# A nanobody against a RimI-like acetylase

The starting design was a nanobody that laid its CDR3 loop along a strand of its target, a ribosomal protein S18 acetylase RimI-like enzyme from Alphaproteobacteria. All structures and outcomes here were predicted computationally, and none was tested by experiment.

Target sequence: MSQNVVGIDGMIELVVEASAPVAGCSNVEISTLYVQPRHQGSGKGVALLQAGLVHARSSGHAGVWLAVNAENHGAVAFYERQAFQKAGETNYEIEDQRYLNSVMRRNL

Starting nanobody: QVQLQESGGGLVQAGGSLRLSCTASGRTFRNGIMGWFRQAPGKEREFVATVLWRADITDYADSVKGRFTISRDNAKNTVYLQMNSLKPEDTAVYYCAALLRLNTEIPYRFDYWGQGTQVTVSS

This is the structural model for those sequences.
Amino acid sequence: MSQNVVGIDGMIELVVEASAPVAGCSNVEISTLYVQPRHQGSGKGVALLQAGLVHARSSGHAGVWLAVNAENHGAVAFYERQAFQKAGETNYEIEDQRYLNSVMRRNL
Amino acid sequence: QVQLQESGGGLVQAGGSLRLSCTASGRTFRNGIMGWFRQAPGKEREFVATVLWRADITDYADSVKGRFTISRDNAKNTVYLQMNSLKPEDTAVYYCAALLRLNTEIPYRFDYWGQGTQVTVSS
Repeated sequence: MSQNVVGIDGMIELVVEASAPVAGCSNVEISTLYVQPRHQGSGKGVALLQAGLVHARSSGHAGVWLAVNAENHGAVAFYERQAFQKAGETNYEIEDQRYLNSVMRRNL
Repeated sequence: QVQLQESGGGLVQAGGSLRLSCTASGRTFRNGIMGWFRQAPGKEREFVATVLWRADITDYADSVKGRFTISRDNAKNTVYLQMNSLKPEDTAVYYCAALLRLNTEIPYRFDYWGQGTQVTVSS
């Protein structure tokens, strides 16, 4: 079940009842974090993420998780700065190709 | 494999209008972004407009706001750029760009680009 937080500068999507592929995670996934092209690098990603976390906490959830390309060190670092922790790794498939993802989680 | 095909470019006098089209083939866009960039001679490619396919969220460069409108037609897998009140400064090659699927990567990059269509605005 998807829950979107949409602002003028972007969108964050949360999926409830989404079991993580690794142990130790809640069942609330951040599936999408979108910042409009002209706002990338301006702090809007942090603002959208925080709005999504507030929404999840207000909805009674204890944590969130996400998957991000493990080789995208910039994105991993972004989530680490936002108090996410690595919880494991999983494979991600698109167009018959597999990619290694880092599964990251945060308590709320 | 995704291919983007632009059309609708041409020569127009200042103050006139043009409508660009970009059709994506190969795959249907459901959770992605399509948009337009442009590159004038001797300048770096710059953002013009985007639409987030799923939520119909749009964004525009300040230089085109109020004059350009991006829209989409899901049935045709096509994005449009309506360009009104054209100025000589709008002269450029206009490129369609697409990202098939949004995810958690930040920043993101557009994966697919069209060959471009020339827009020339005479004074």

Numbering is sequential along each chain, without an antibody scheme. CDR3 followed the target's strand from Ile30 to Val35 and reached the helix bearing Tyr79. CDR2 and the framework covered the target's Gln36–Arg38 loop, while the nanobody's Arg27 and Arg54 paired with target Glu95 and Glu13, respectively. Each candidate was made from, and compared with, the best design so far, called the reference.

## Along the target strand

The first candidate combined L102V and F110V in CDR3. Leu102 had rested on target Thr32 and Tyr34, and Phe110 on target Pro37. Binding was predicted to be far worse, and no reliable pose emerged. Shortening both side chains may have removed too much nonpolar contact, though neither mutation could be blamed individually.

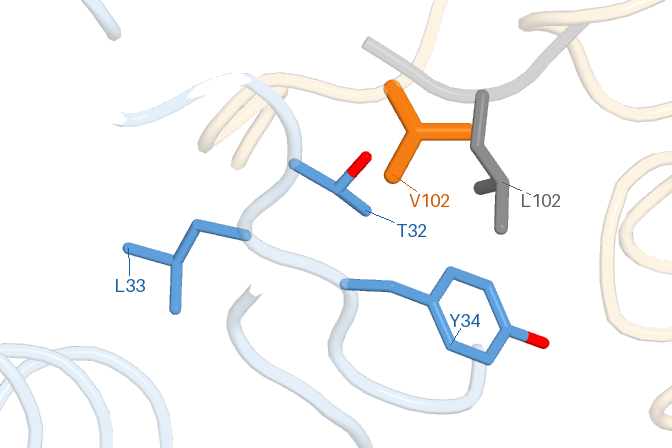
L102V near target Thr32, Leu33 and Tyr34, with the old side chain gray, the new one orange and the target blue. In every panel, a dashed line is a polar contact in that particular model; the discussion ignores those that don't recur across predictions.

Next came I33W, L52V, R54K and L102Y. The nanobody's Ile33, Leu52 and Leu102 had all leaned on target Tyr34, and Arg54 supplied the salt bridge to Glu13. Predicted affinity fell sharply. The placement became uncertain, perhaps because two large rings and a shorter valine no longer fitted around the target's tyrosine.

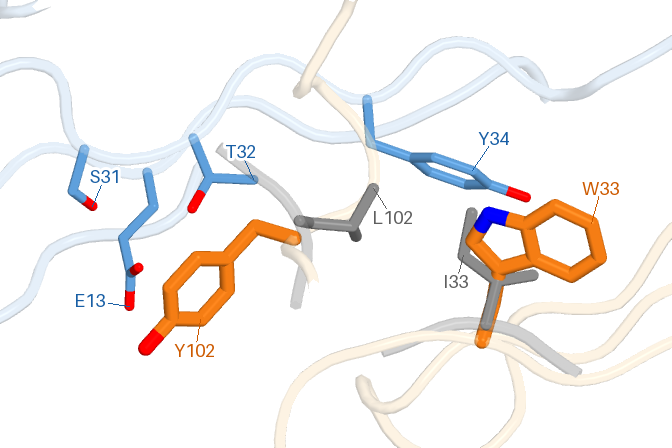
L102Y and I33W laid onto the reference pose, near target Thr32 and Tyr34.

T104G and I106P altered the middle of CDR3. Thr104 had packed against target Ile30, Ser31 and Tyr79, hydrogen bonding to the Ala67 backbone and, through its own backbone, to Tyr79. Ile106 touched target Leu33 and Phe78. The pair was predicted to impair binding severely and gave no dependable pose. Glycine lacks threonine's hydroxyl and methyl groups, and proline restricts the backbone, so either could have unsettled the loop.

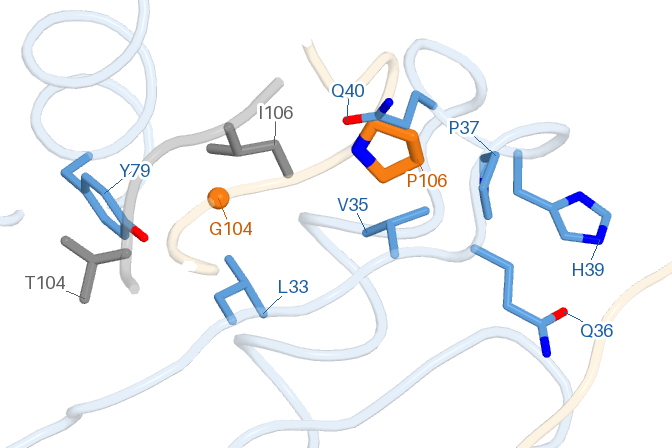
T104G and I106P on the reference pose, with target Leu33, Val35 and Tyr79.

Another candidate carried N103D and Y108F. Asn103 had bonded backbone to backbone with target Leu33. Tyr108 packed on target Tyr34, Val35 and Gln40, with hydrogen bonds from its side chain to the Val35 backbone and between its backbone and Gln40. Predicted affinity was essentially unchanged. Asp103 kept the backbone pairing, and Phe108 lost the Val35 bond but gained contact with Pro37. Although the nanobody also lost Leu102's contact with Thr32 and Glu105's bond to Asn72, the surviving backbone bonds and ring packing apparently sufficed.

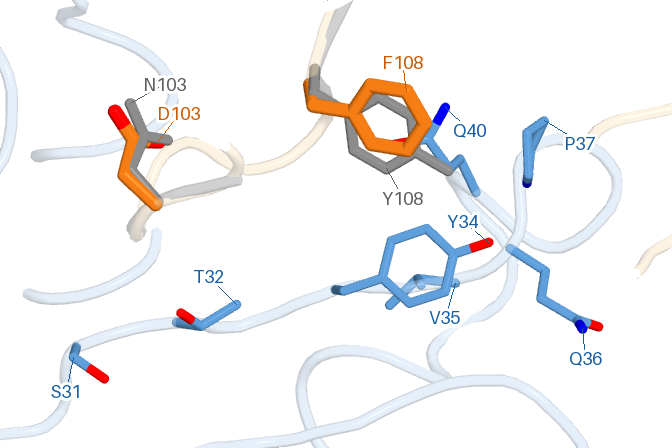
Y108F and N103D beside target Thr32, Tyr34, Val35 and Gln40.

N103L was then paired with I106P, changing the residue bonded to target Leu33 and the one packed between Leu33 and Phe78. This candidate was predicted to bind worse. It had no trustworthy pose, and although proline was again a suspect, the leucine could also have contributed.

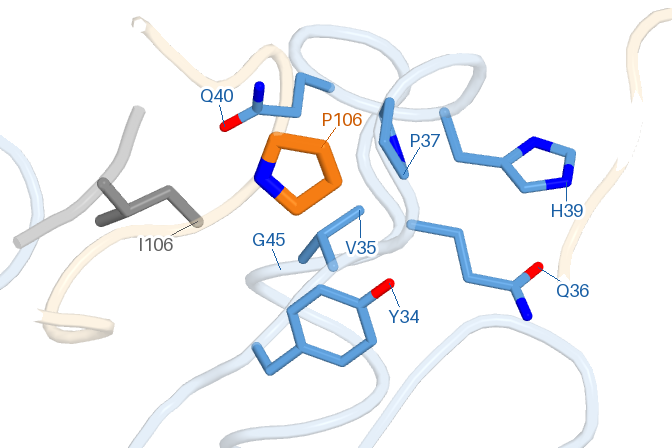
I106P laid onto the reference pose, near target Val35, Gln40 and Gly45.

T104A with I106P replaced the threonine bonded to target Ala67 and the isoleucine lying against target Leu33. Predicted affinity dropped steeply, again without a settled placement. Alanine cannot make threonine's side-chain hydrogen bond, but the accompanying proline left the cause ambiguous.

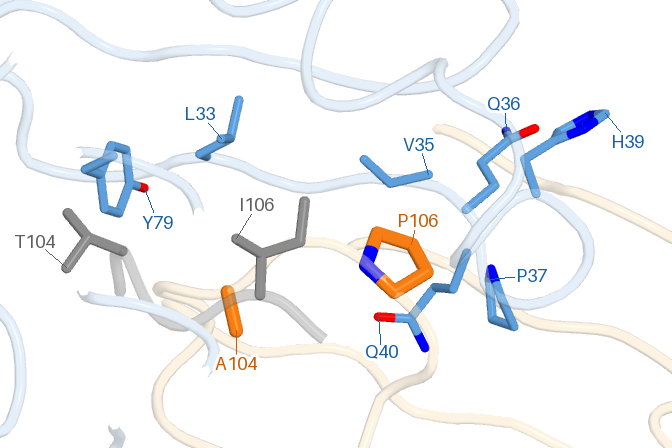
T104A and I106P on the reference pose, near target Leu33, Val35 and Tyr79.

## The target's loop, helices and Met11

D59E, T104Y, I106Y and F110W enlarged four side chains. Asp59 had touched target Gln36 and formed a salt bridge with Arg38, while Thr104, Ile106 and Phe110 lay against target Tyr79, Leu33 and Pro37, respectively. The set was predicted to impair binding. The pose shifted: Glu59 kept the salt bridge, but Tyr104 only grazed the target, Tyr106 moved to Gln40 and Trp110 had no lasting contact. The nanobody's Asn103 took over the bonds to Ala67 and Tyr79, suggesting that the loop had slipped to accommodate the rings.

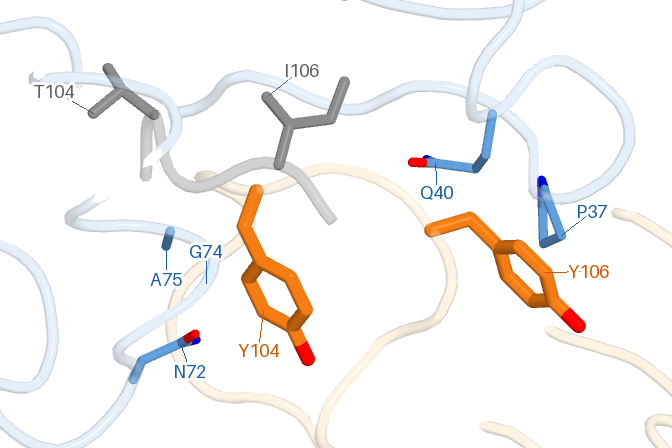
T104Y and I106Y, with the old binder laid onto the new pose, near target Gln40, Asn72 and Ala75.

T50R, D59V, L100Y and E105Y followed. Thr50 had touched target Pro37, Asp59 paired with Arg38, Leu100 had no steady partner, and Glu105 hydrogen bonded to Asn72. The candidate was predicted to bind much worse, and its position was unresolved. Removing an acid and adding an arginine near target Arg38 may have been unfavorable, as may losing the Asn72 bond.

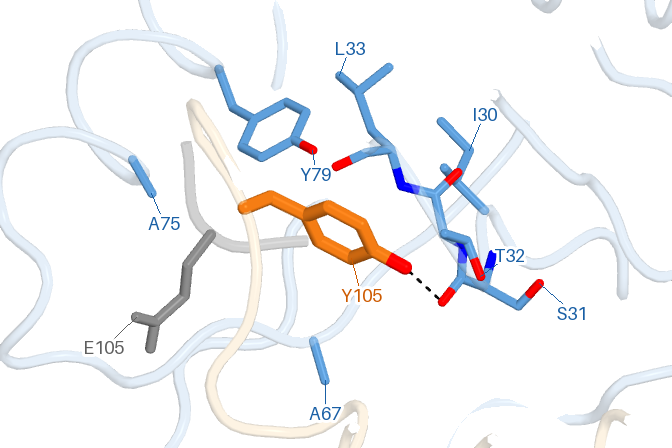
E105Y with target Leu33, Ala67, Ala75 and Tyr79.

A55L and I106L introduced leucines into CDR2 and CDR3. Ala55 had made no steady contact, whereas Ile106 touched target Leu33 and Phe78. Predicted affinity increased, and this candidate became the reference. Leu55 reached target Met11, Leu106 settled on Leu33 and Val35, and the nanobody's Glu105 gained packing on Val68 and Ala75 and a bond to the Asn69 backbone. The new nonpolar contact and the reseated CDR3 were both plausible contributors.

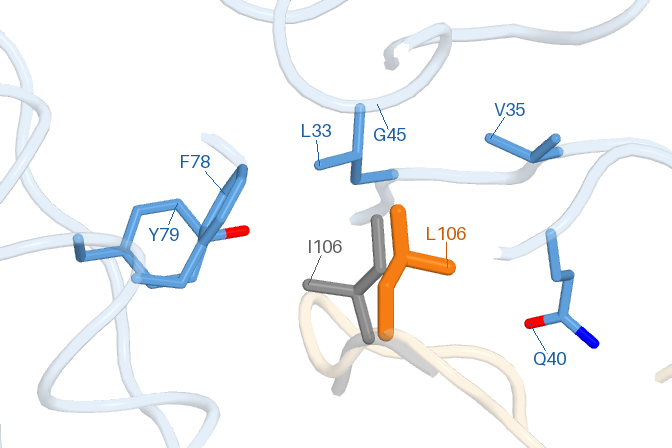
I106L among target Leu33, Val35, Phe78 and Tyr79.

## Around the rim of the site

L52N and R101G removed a leucine from target Tyr34 and an arginine that had bonded to target Tyr92 and packed on it and Ile94. Binding was predicted to be worse. In a shifted pose, Asn52 scarcely reached Tyr34, Gly101 had no stable partner, and the nanobody's Leu102 left Thr32 and Tyr34. A few contacts formed elsewhere, but they probably did not make up for uncovering the tyrosine.

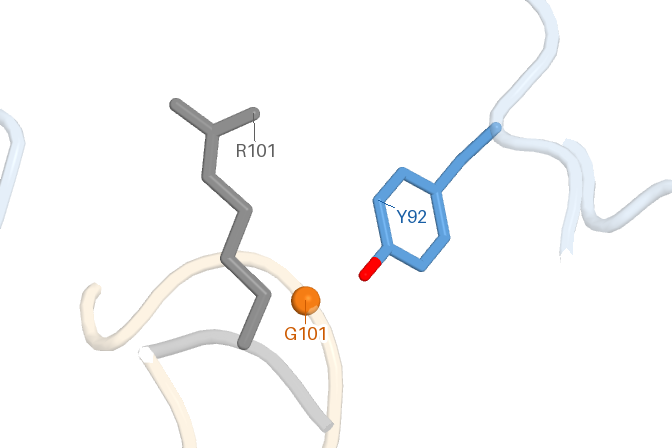
R101G near target Tyr92, with the old binder laid onto the new pose.

R54N and T104Y changed the arginine paired with target Glu13 and the threonine set between target Ile30 and Tyr79. A large decrease in affinity was predicted, with no convincing pose. Asparagine cannot form a salt bridge, and tyrosine was probably too bulky for the threonine's niche.

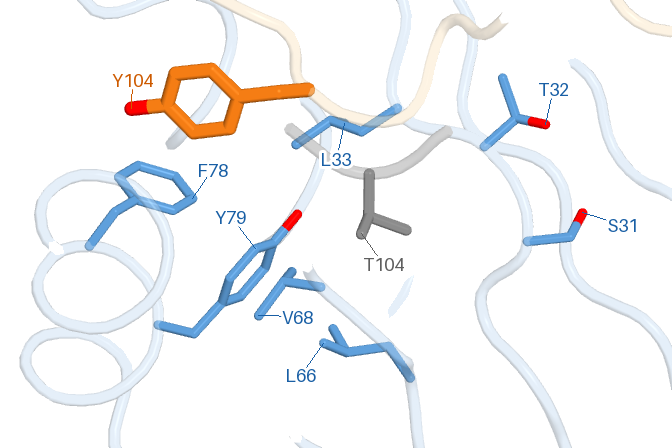
T104Y laid onto the reference pose, among target Ser31, Leu33, Val68 and Tyr79.

In the candidate with E105S and P107I, the outgoing glutamate had bonded to target Asn69 and Asn72 and packed on Val68 and Ala75, while the proline touched target Gln40. These mutations were predicted to impair binding greatly. No pose could be trusted, but serine presumably lacked glutamate's reach, and losing proline may have loosened the loop.

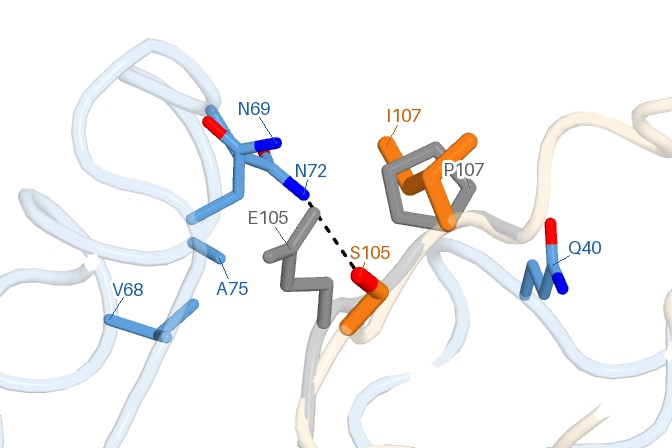
E105S and P107I beside target Gln40, Asn69, Asn72 and Ala75.

I33R, L52V, D59N and Y108D came together. The nanobody's Ile33, Leu52 and Tyr108 had all packed on target Tyr34, and Asp59 was now hydrogen bonded to target Gln36. The result was predicted to bind far worse and could not be placed reliably. Putting charged groups where nonpolar surfaces had met the tyrosine was one likely cost.

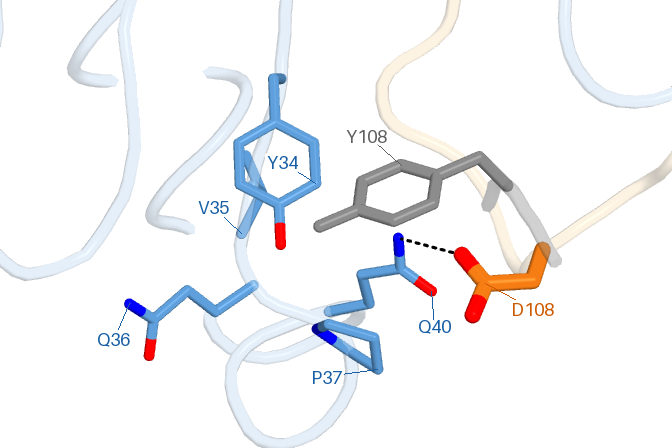
Y108D near target Tyr34, Val35 and Gln40.

I57L was combined with Y108F. Ile57 had no regular partner, while Tyr108 still bonded to target Val35 and Gln40. Predicted binding stayed about level, so the reference was retained. Leu57 brushed target Val6, and Phe108 packed on Tyr34, Pro37 and Gln40 without the hydrogen bonds. The nanobody's Glu105 lost its added contacts, while Leu106 gained Phe78. In this setting the tyrosine hydroxyl seemed dispensable.

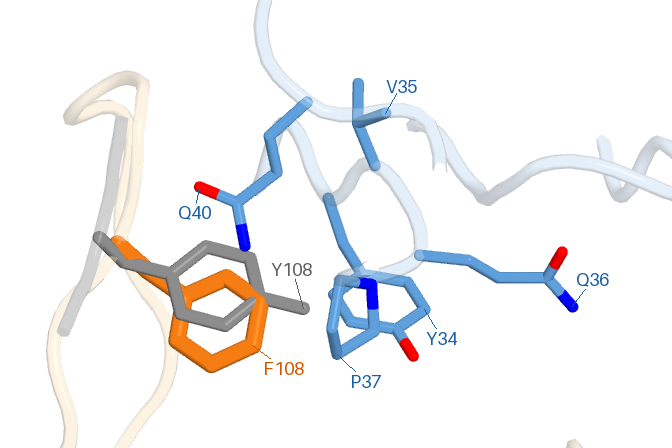
Y108F against target Tyr34, Pro37 and Gln40.

T104E and Y112V replaced the threonine bonded to the target's Ala67 backbone and a tyrosine that only skimmed target Glu95. Predicted affinity decreased markedly, and the pose was indeterminate. A longer, charged side chain probably suited the niche at 104 poorly, although an effect of Val112 on the loop could not be excluded.

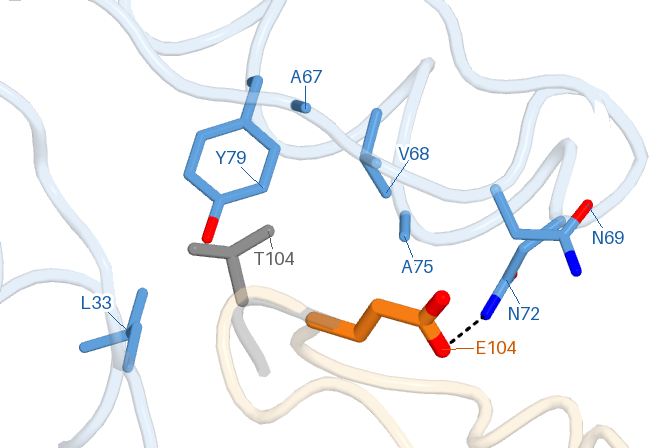
T104E among target Leu33, Ala67, Ala75 and Tyr79.

## Between target Tyr34 and Glu13

The next candidate carried L52F, L99I, L102V and N103G. Leu52 and Leu102 had packed on target Tyr34, the latter also on Thr32; Leu99 had no steady contact, and Asn103 paired with the target's Leu33 backbone. It was predicted to bind better and replaced the reference. Phe52 spanned Met11 and Tyr34, Ile99 grazed Pro37, Val102 stayed on Tyr34, and Gly103 preserved the backbone bond. The nanobody's Ile57 also joined Tyr34, while its Asp62 lost a salt bridge to Arg38. Fuller packing around the tyrosine may explain the gain, though no mutation was isolated. Valine at 102, also present in the first candidate, was evidently acceptable in this company.

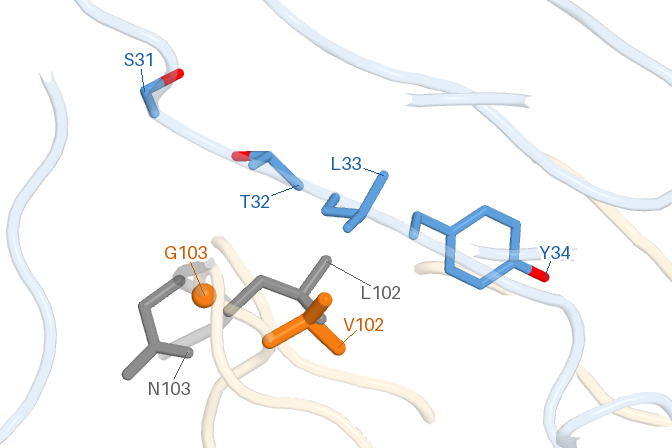
L102V and N103G along target Ser31, Thr32, Leu33 and Tyr34.

R54N and L55V changed the CDR2 neighbors that engaged target Glu13 and Met11, respectively. Together they were predicted to impair binding badly, leaving no credible pose. Losing the charge while shortening the leucine probably released this edge of the interface.

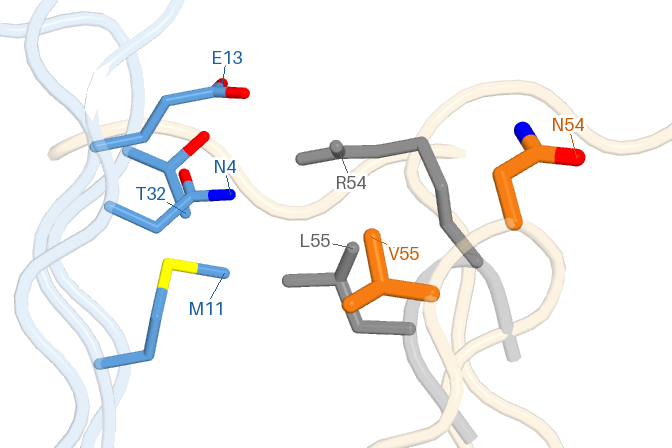
R54N and L55V near target Met11, Glu13 and Thr32.

W53M and D56G altered two CDR2 residues with no consistent target contact. The pair was predicted to improve binding and was carried forward as the reference. Neither new residue engaged the target steadily, so direct contacts did not explain the result. The loop may have relaxed: Phe52 traded target Met11 for Thr32, Arg54 gained a hydrogen bond to Thr32 as the nanobody's Asn31 lost one, and Ile99 packed on Pro37.

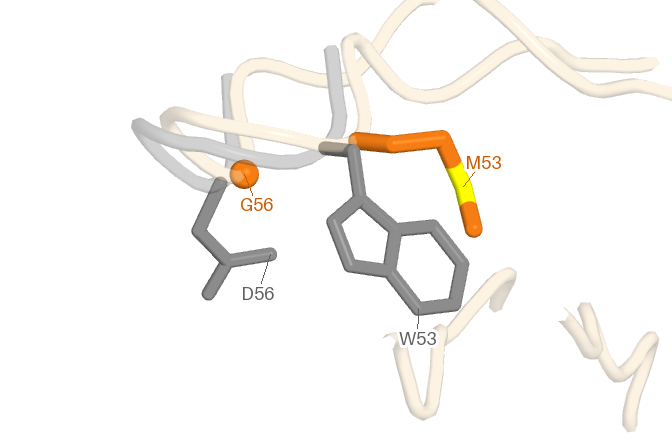
W53M and D56G, with no target residue close enough to be drawn.

R54K was then tried with Y108F. Arg54 now engaged both target Glu13 and Thr32, and Tyr108 bonded to the target's Leu33 backbone and to Gln40. Predicted affinity decreased. Lys54 kept the salt bridge but not the Thr32 bond, Phe108 lost the Leu33 bond, and the new packing by Phe52 and Ile99 disappeared. Since Y108F had been tolerated twice, lysine was the likelier cause, though the hydroxyl's different partner in this reference left that uncertain.

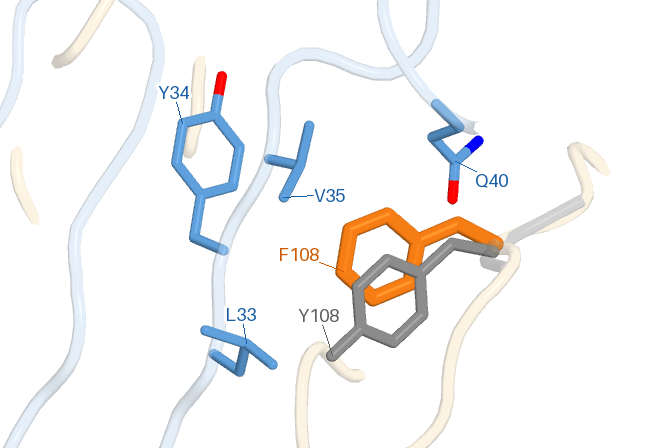
Y108F beside target Leu33, Tyr34, Val35 and Gln40.

## What this target wants from a binder

The best design was the candidate that introduced W53M and D56G, on top of A55L, I106L, L52F, L99I, L102V and N103G. It was predicted to bind far better than the start, with a confidently modelled interface.

Final nanobody: QVQLQESGGGLVQAGGSLRLSCTASGRTFRNGIMGWFRQAPGKEREFVATVFMRLGITDYADSVKGRFTISRDNAKNTVYLQMNSLKPEDTAVYYCAAILRVGTELPYRFDYWGQGTQVTVSS

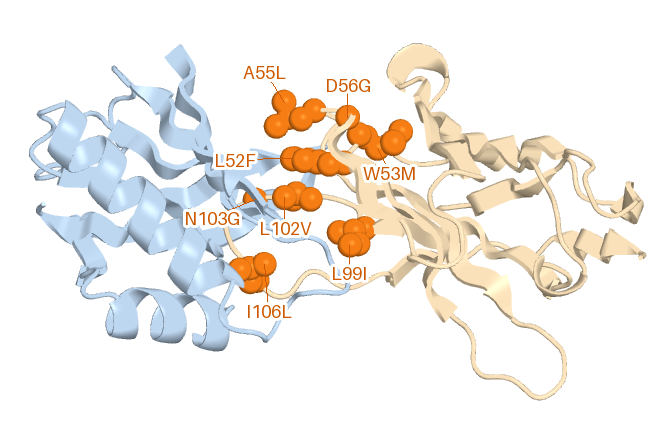
The final complex, with the target pale blue, the nanobody pale orange and side chains differing from the start as orange spheres.

The predictions favored a nonpolar cradle for target Tyr34, built from the nanobody's Ile33, Phe52, Ile57 and Val102, with Ile99 and Phe110 against target Pro37 and Leu55 reaching target Met11. Along the strand, position 103 paired with target Leu33 through its backbone, for which glycine was enough. Position 106 suited an aliphatic side chain, and 108 an aromatic ring, with tyrosine the safer choice.

The favored polar anchors were the small, hydroxyl-bearing Thr104 at target Ala67 and Tyr79, the long Glu105 at target Asn69 and Asn72, Arg54 at target Glu13 and Thr32, and an acid at 59 facing target Arg38. Every candidate that replaced Thr104, Glu105 or Arg54 was predicted to bind worse, although each carried other mutations too. With the same caveat, the predictions argued against proline at 106, bulky rings at 104 and 106, and charged or polar substitutes in the cradle around target Tyr34.